# Editing a minibinder against an ASCH domain-containing protein

The target is an ASCH domain-containing protein from Bacteroidota.

Target sequence: MNKVIVVSIKPEFANKIFDGSKRIELRKASPTVNPGDLMIVYSTSPVMAIIGVCKIQEVIKSSPKEIWEKHSDVLGIDEVRFNDYYSRSNFAVGIVIENSRRLRSNIPLGKIREQFPKFTPPQTFKYFSREWVSNSLTQA

Starting binder sequence: DEEEESSEDAEEEEREENEAFMRLLAKQLRVLAANIRALEARGETDSEEYAFFKFSYKVLKSFYDEYLEKLEEQEEALRQ

Backbone model:
């Protein structure tokens, strides 16, 4: 079952996703996501807004060295910063993005909170799934 | 001729990708709507899960509506 997740990404890297120069979002922990899932991107401070949606192609997990060697041109980060990020990590996680679509107008956190007053951007990822709903759709 | 064919192939690929992405959005909107209806039928409208589905629906619907608006703008431009 394909699902929707919300992810928080720093503005520099979020912008690179939507200009096409970054096709892999880097993390230290692997989320439970599948190919075809949609990722709603929240760009953190100072932007503090939903800026777009991505389709997830796959999630890769390997050593930081292997990810750099194979994918450095689409990570959206220079080698020094990459090595600093993973300096105490044995594994790197990459969320590979197949498509990205930027909203024409961002949805600021303040506007979100007008309808959802208690909304808090996720620290990393947030999602829910309902297996029984998915079975219902396939039986129709 | 090659340039013309290559440009036409690129435009077709972009159209197909856009259509596939829009079909994915429509599918997700249907799934989210079903999740919302199920929670409403069960009286579970005070949950964090319900709020998440409602929020996600609104976001994806905004993007879907932007796409439809873009198509309308393109159709209007062709008429002029």
């Amino acid at each position: 079952m394909n699902k929707v997740i919300v992810v928080s990404i720093k503005p520099e890297f979020a912008n690179k996703i939507f200009d096409g120069s970054k096709r892999i979002e880097l993390r230290k922990a692997s989320p439970t996501v599948n190919p075809g899932d949609l990722m709603i991107v929240y760009s953190t401070s100072p932007v503090m807004a939903i800026i777009g949606v991505c389709k997830i192609q796959e999630v890769i997990k390997s050593s930081p060295k292997e990810i750099w060697e194979k994918h450095s041109d689409v990570l959206g980060i220079d080698e020094v910063r990459f090595n600093d990020y993973y300096s105490r990590s044995n594994f790197a996680v990459g969320i590979v993005i197949e498509n990205s679509r930027r909203l024409r107008s961002n949805i600021p956190l303040g506007k979100i909170r007008e309808q959802f007053p208690k909304f808090t951007p996720p620290q990393t990822f947030k999602y829910f799934s309902r297996e029984w709903v998915s079975n219902s759709l396939t039986q129709a | 001729d090659e340039e013309e064919e290559s440009s036409e192939d690129a435009e077709e690929e972009e159209r197909e990708e856009n259509e596939a992405f829009m079909r994915l959005l429509a599918k997700q909107l249907r799934v989210l709507a079903a999740n919302i209806r199920a929670l409403e039928a069960r009286g579970e409208t005070d949950s964090e899960e319900y709020a998440f589905f409602k929020f996600s629906y609104k976001v994806l619907k905004s993007f879907y509506d932007e796409y439809l608006e873009k198509l309308e703008e393109q159709e209007e431009a062709l008429r002029q």

All structures and binding effects here are model predictions, and experiments could show something different.

## 1. Phe21→Val, Glu49→Arg, Phe53→Leu

In the binder's first helix, Phe21 rests on target Leu38, Asn99 and Arg101. In its second, Glu49 and Phe53 both touch target Phe128 and Arg130, with Glu49 forming a salt bridge to the arginine.

Predicted binding is much weaker, and the variant has no reliable placement on the target. Shrinking both aromatics probably removes buried surface, while Arg49 could repel target Arg130. Their separate effects are unknown.

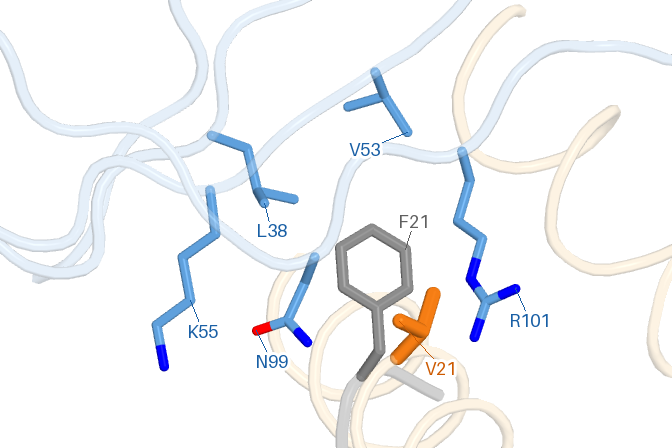
Phe21→Val near target Leu38, Asn99 and Arg101, with the old side chain gray, the new one orange and target residues blue. Dashes in these pictures mark polar contacts in a single prediction; the description keeps to bonds found in a majority of the models.

## 2. Glu49→Ile

This variant changes only binder Glu49, which touches target Phe128 and pairs with Arg130.

The result is a predicted loss. Ile49 lies against target Phe128 and Trp132 but cannot make the salt bridge, and binder Phe53 loses touch with target Phe128 and Arg130. New nonpolar contacts apparently do not make up the difference.

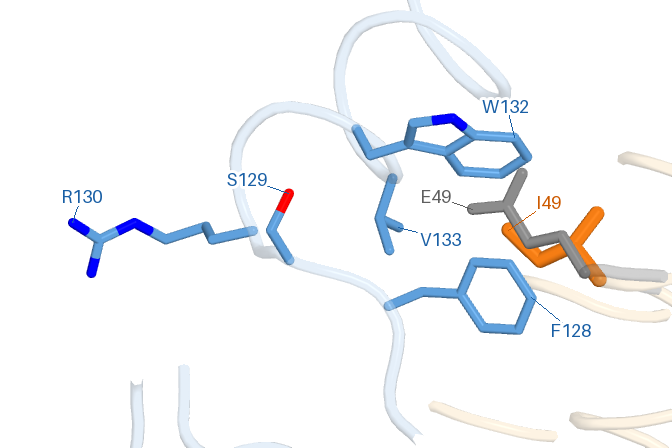
Glu49→Ile beside target Phe128, Arg130 and Trp132.

## 3. Gln28→His, Phe63→Gln, Glu66→Asp

Gln28, in the first helix, hydrogen-bonds to the backbone of target Asn2 and touches Lys3, Val4 and Leu38. In the second helix, Phe63 lies on target Arg101 and Leu103, while Glu66 touches Leu103 and bonds to the backbone of Arg104.

Predicted binding is stronger, and this variant becomes the current lead. His28 sits against target Asn2, Asp37 and Leu38, Gln63 keeps the phenylalanine's partners, and Asp66 retains the backbone bond. A polar residue may suit the partly charged surroundings of position 63, though no edit can be credited alone.

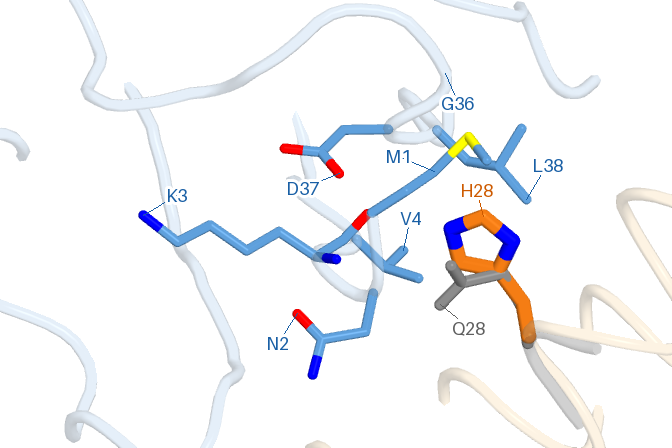
Gln28→His among target Asn2, Gly36, Asp37 and Leu38.

## 4. Ser62→Lys

Ser62, in the binder's second helix, only grazes target Leu103 and Ile107.

The edit brings a predicted gain and joins the current lead. Lys62 lies along both residues and hydrogen-bonds to target Ser105. Lysine likely fits because its hydrocarbon stem covers nonpolar surface beyond serine's reach, while its amino tip finds a polar partner.

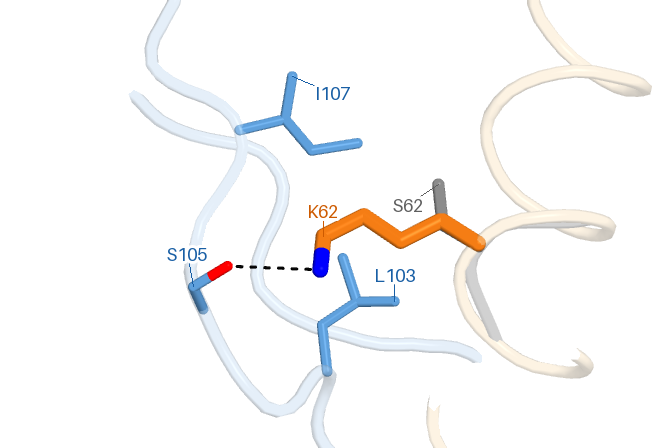
Ser62→Lys with target Leu103, Ser105 and Ile107.

## 5. Ala38→Lys, Ala51→Lys, Ser56→Leu

Ala38, in the first helix, has no consistent partner in the current lead. In the second helix, Ala51 brushes target Phe116 and Ser56 touches target Val4.

The predicted effect is strongly negative. Lys51 and Leu56 meet those same partners and Lys38 finds none, but the binder shifts, separating its Glu48 from target Lys126 and its Glu49 from Phe128. The larger side chains may crowd a closely fitting face.

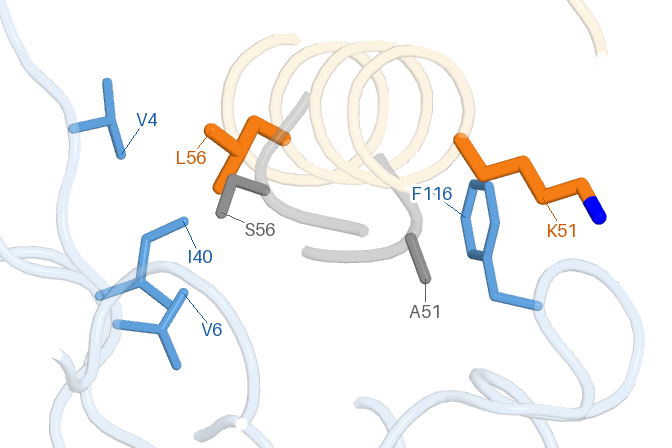
Ser56→Leu and Ala51→Lys near target Val4, Val6, Ile40 and Phe116.

## 6. Leu24→Ala, His28→Tyr, Glu73→Leu

Binder Leu24 lies against target Leu38 and Lys55. His28 also touches Leu38 and, in the current lead, bonds to the backbone of target Gly36. Glu73, late in the second helix, pairs with target Arg104.

A large predicted loss follows, with no dependable bound arrangement. Alanine offers less packing, tyrosine probably cannot reproduce histidine's hydrogen bond, and leucine has no charge. Any of these could contribute.

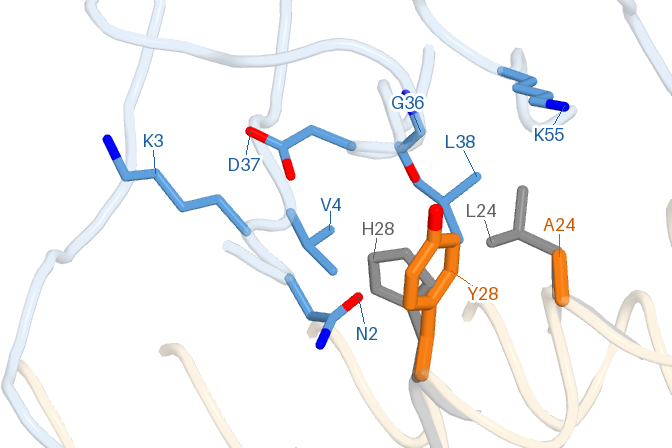
His28→Tyr and Leu24→Ala overlaid on the current lead's pose, near target Gly36, Leu38 and Lys55.

## 7. Glu44→Met, Glu48→Asp, Tyr67→Leu

Glu44, in the loop between the binder's helices, and Tyr67, in the second helix, have no lasting target contacts in the current lead. Glu48 forms a salt bridge with target Lys126.

This combination makes predicted binding stronger, and all three edits carry forward. Met44 reaches target Trp132 and Leu67 rests on Arg101, while Asp48 gives up the salt bridge and only skims Lys118 and Phe128. Added packing at both ends of the interface plausibly outweighs the lost ion pair.

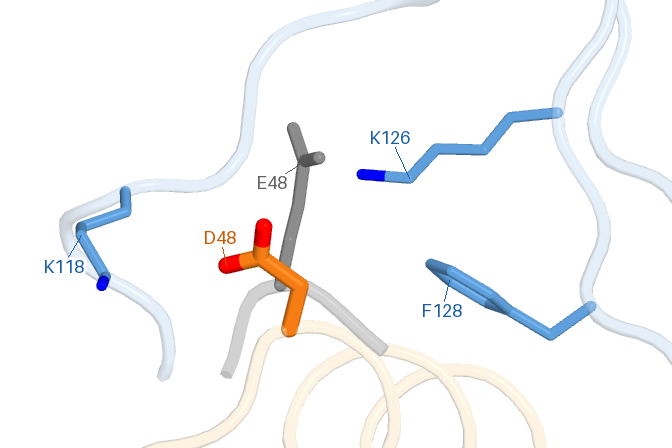
Glu48→Asp near target Lys118, Lys126 and Phe128.

## 8. Leu32→Trp, Glu69→Trp, Glu73→Tyr

Leu32, in the first helix, makes glancing contact with target Val4 and Arg130. Binder Glu69 and Glu73 both form salt bridges with target Arg104.

Here predicted binding is weaker. Trp32 meets target Val4 and Trp69 lies against Arg104, but Tyr73 has no regular partner. Both salt bridges disappear, as does the bond from binder His28 to target Gly36. Aromatic bulk seems a poor trade for these polar interactions.

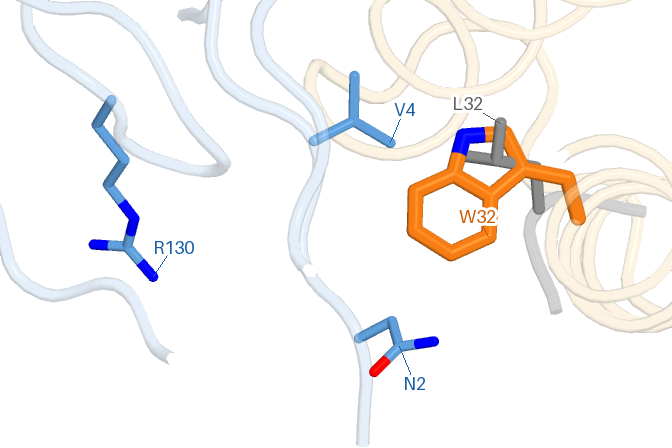
Leu32→Trp near target Asn2, Val4 and Arg130.

## 9. Asn35→Gln, Phe52→Thr, Phe55→Gln

Asn35, in the first helix, touches target Val133. In the second helix, Phe52 nestles among target Val6, Lys126, Tyr127 and Phe128, and Phe55 among Ile50, Ile112, Phe116 and Phe119.

The predicted loss is large. The binder adopts a different pose, in which none of the new residues holds a contact. Placing smaller polar groups on this largely hydrophobic surface probably removes the main anchors, although the Asn35 edit may also matter.

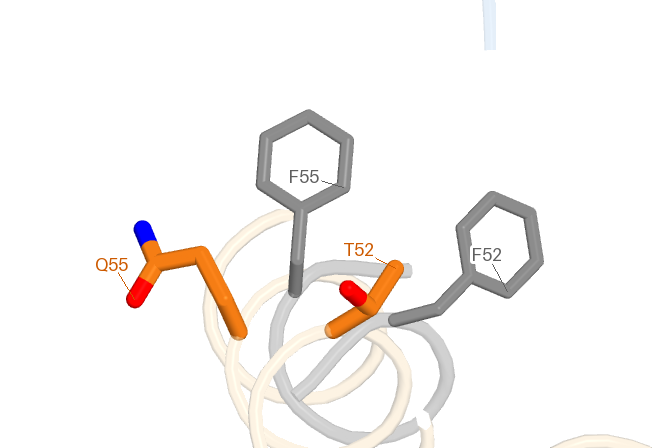
Phe55→Gln and Phe52→Thr with the two binders superimposed and no target residue close enough to draw.

## 10. Asn35→Ser

Binder Asn35, the neighbor of target Val133, now changes alone to a shorter polar residue.

Predicted binding is far weaker, and the model cannot place the binder with confidence. The modest contact with Val133 does not explain so large an effect. The result also cautions against blaming variant 9 entirely on its phenylalanine edits.

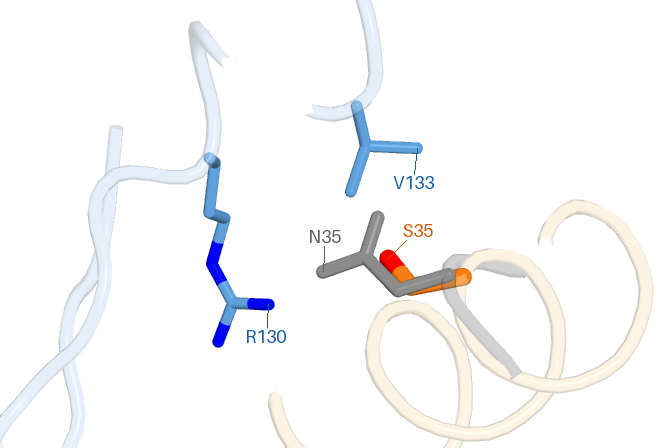
Asn35→Ser overlaid on the current lead's pose, near target Arg130 and Val133.

## 11. Leu32→Arg, Glu49→Asn, Glu73→Gln

Binder Leu32 lightly touches target Val4 and Arg130, Glu49 now rests only on Phe128, and Glu73 pairs with Arg104.

Together the edits have a negative predicted effect. Arg32 touches target Val4 and bonds to the backbone of Asn2, and Asn49 bonds to Ser136. However, Gln73 loses the salt bridge, and binder Phe52 parts from target Lys126 and Tyr127. The new hydrogen bonds apparently fail to compensate.

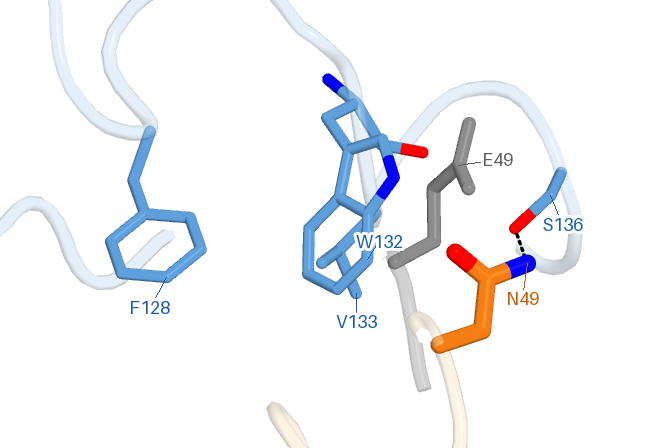
Glu49→Asn near target Phe128, Trp132, Val133 and Ser136.

## 12. Glu2→Asn

Glu2 sits at the start of the binder's first helix, with no persistent target contact.

Predicted binding is essentially unchanged, and the current lead keeps its glutamate. The new asparagine also finds no partner, so this position probably contributes little.

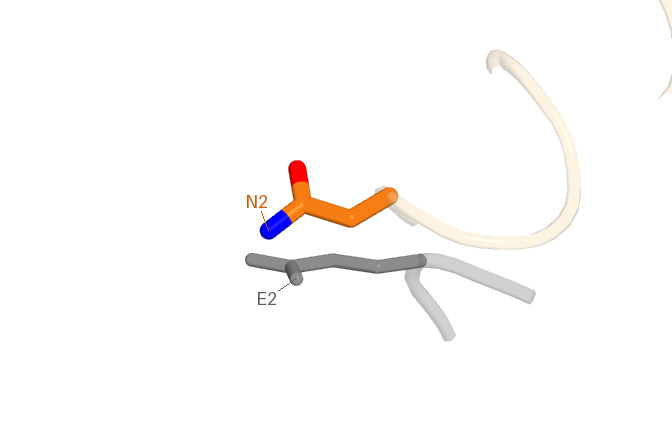
Glu2→Asn, with no target residue close enough to draw.

## 13. His28→Leu, Met44→Ile, Leu60→Tyr

Binder His28 bonds to target Gly36 and touches Asn2, Asp37 and Leu38, while Met44 lies on Trp132. Leu60, in the second helix, covers target Leu38, Ile40 and Val53.

The variant shows a large predicted loss and no trustworthy pose. Leucine cannot make histidine's hydrogen bond, isoleucine has less reach than methionine, and tyrosine may be too bulky and polar for the aliphatic patch. Which matters most is unresolved.

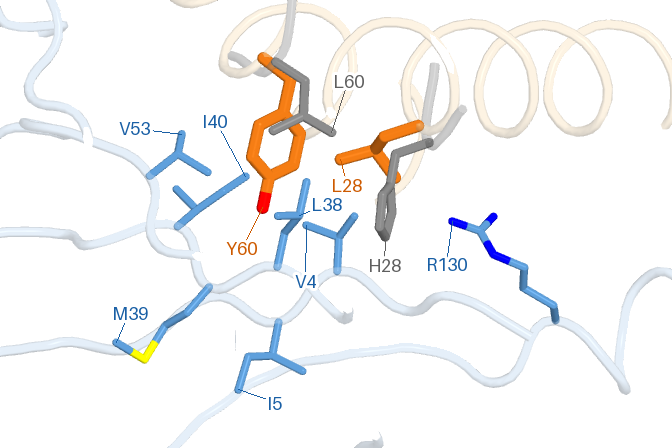
His28→Leu and Leu60→Tyr overlaid on the current lead's pose, near target Val4, Leu38, Ile40 and Val53.

## 14. Leu24→Glu, Phe52→Trp, Phe55→Ile

Binder Leu24 touches target Leu38 and Lys55. Phe52 sits by target Val6 and Lys126 through Phe128, and Phe55 occupies the pocket lined by Ile50, Ile112, Phe116 and Phe119.

Predicted binding comes out weaker. Glu24 forms a salt bridge with target Lys55 but leaves Leu38. Trp52 trades target Tyr127 for Phe119 and Pro122, Ile55 misses Ile50, and binder His28 loses its backbone bond. Hydrophobic character alone may not be enough at positions 52 and 55 if the shape changes.

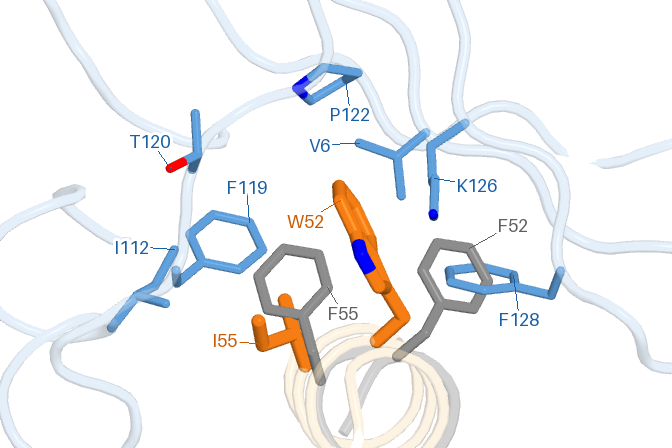
Phe52→Trp and Phe55→Ile among target Val6, Ile112, Phe119, Pro122 and Phe128.

## 15. Glu17→Arg, Lys54→Arg, Phe55→Tyr

Glu17, in the first helix, just reaches target Asn99 and Arg101. Binder Lys54 lies against target Phe116, next to Phe55 in its hydrophobic pocket.

The predicted effect is sharply negative, leaving the binder's position uncertain. Tyrosine could bury a hydroxyl without a partner, and Arg17 could repel target Arg101. Neither explanation is tested alone.

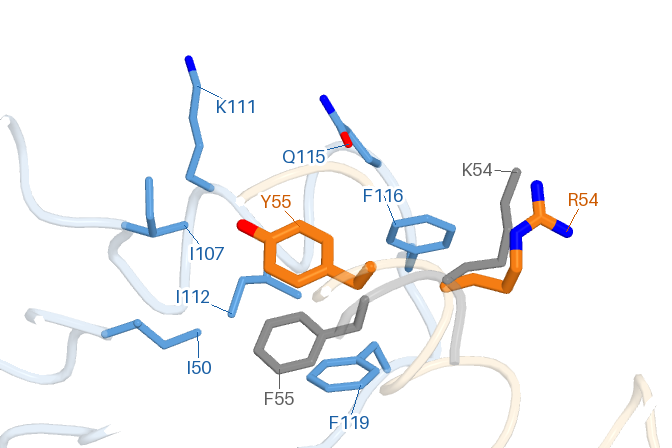
Phe55→Tyr and Lys54→Arg near target Ile50, Ile112, Gln115, Phe116 and Phe119.

## 16. Val59→Met

Val59, midway along the binder's second helix, fits against target Ile40 and Ile50.

This single edit makes predicted binding much weaker. Met59 keeps target Ile40 but exchanges Ile50 for Ile107, and binder Phe52 loses target Lys126 and Tyr127. The longer side chain likely disturbs how the helix sits, suggesting that this site needs a compact residue.

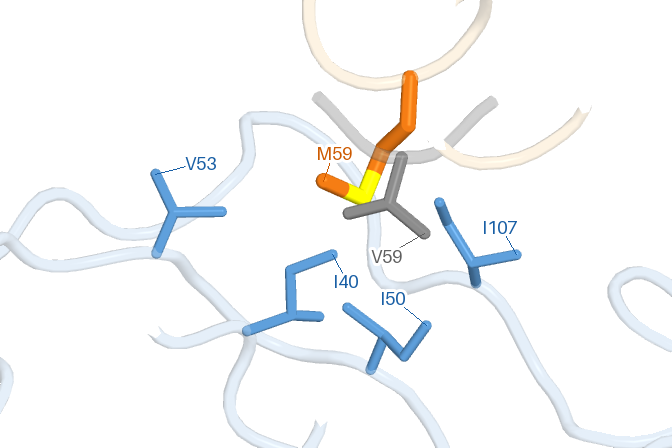
Val59→Met among target Ile40, Ile50, Val53 and Ile107.

## 17. Glu49→Ile

The edit from variant 2 is now made on the current lead, where binder Glu49 touches target Phe128.

Predicted binding stays about level, and the edit is not kept. Ile49 contacts target Phe128, Val133 and Ser136, while binder Phe53 loses Phe128. In the starting design, this edit removed a salt bridge to target Arg130. That bridge is already absent here, which may explain why the same edit costs less.

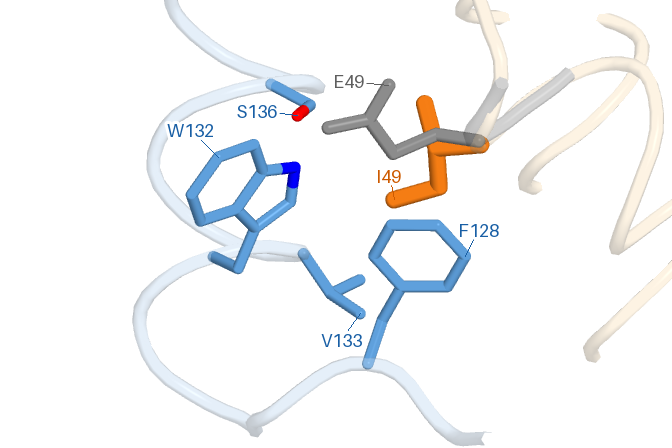
Glu49→Ile beside target Phe128, Trp132, Val133 and Ser136.

## What this target wants from a binder

The best design is variant 7, which carries Gln28→His, Glu44→Met, Glu48→Asp, Ser62→Lys, Phe63→Gln, Glu66→Asp and Tyr67→Leu. Its predicted binding is much stronger than the starting design's, and its interface is modelled with confidence.

Final binder sequence: DEEEESSEDAEEEEREENEAFMRLLAKHLRVLAANIRALEARGMTDSDEYAFFKFSYKVLKKQYDDLLEKLEEQEEALRQ

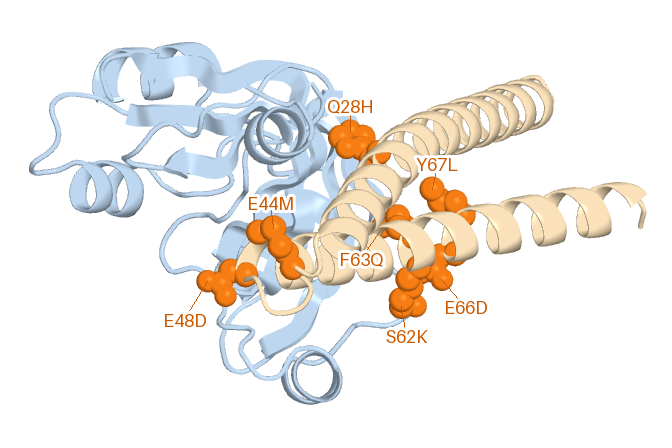
The final complex, with the target pale blue, the binder pale orange and side chains that differ from the start as orange spheres.

The predictions favor a closely fitted hydrophobic core on the binder's second helix: phenylalanines at 52 and 55, a compact valine at 59 and leucine at 60. On the first helix, they favor keeping Phe21 and Leu24 for packing, His28 for its bond to the target backbone, and Asn35, whose importance remains unexplained.

Around that core, the clearest single gain comes from binder Lys62, which combines a long nonpolar stem with a hydrogen-bonding tip. The predictions also favor acidic residues at binder positions 66, 69 and 73 facing target Arg104, along with Met44 on target Trp132 and Gln63 and Leu67 by target Arg101, although these are tested only in combinations.

They disfavor lengthening binder Val59 or shortening Asn35. With less certainty, since the edits come in groups, they also argue against polar or reshaped side chains in the core, added bulk at binder positions 51 and 56, and removal of the negative charges facing target Arg104.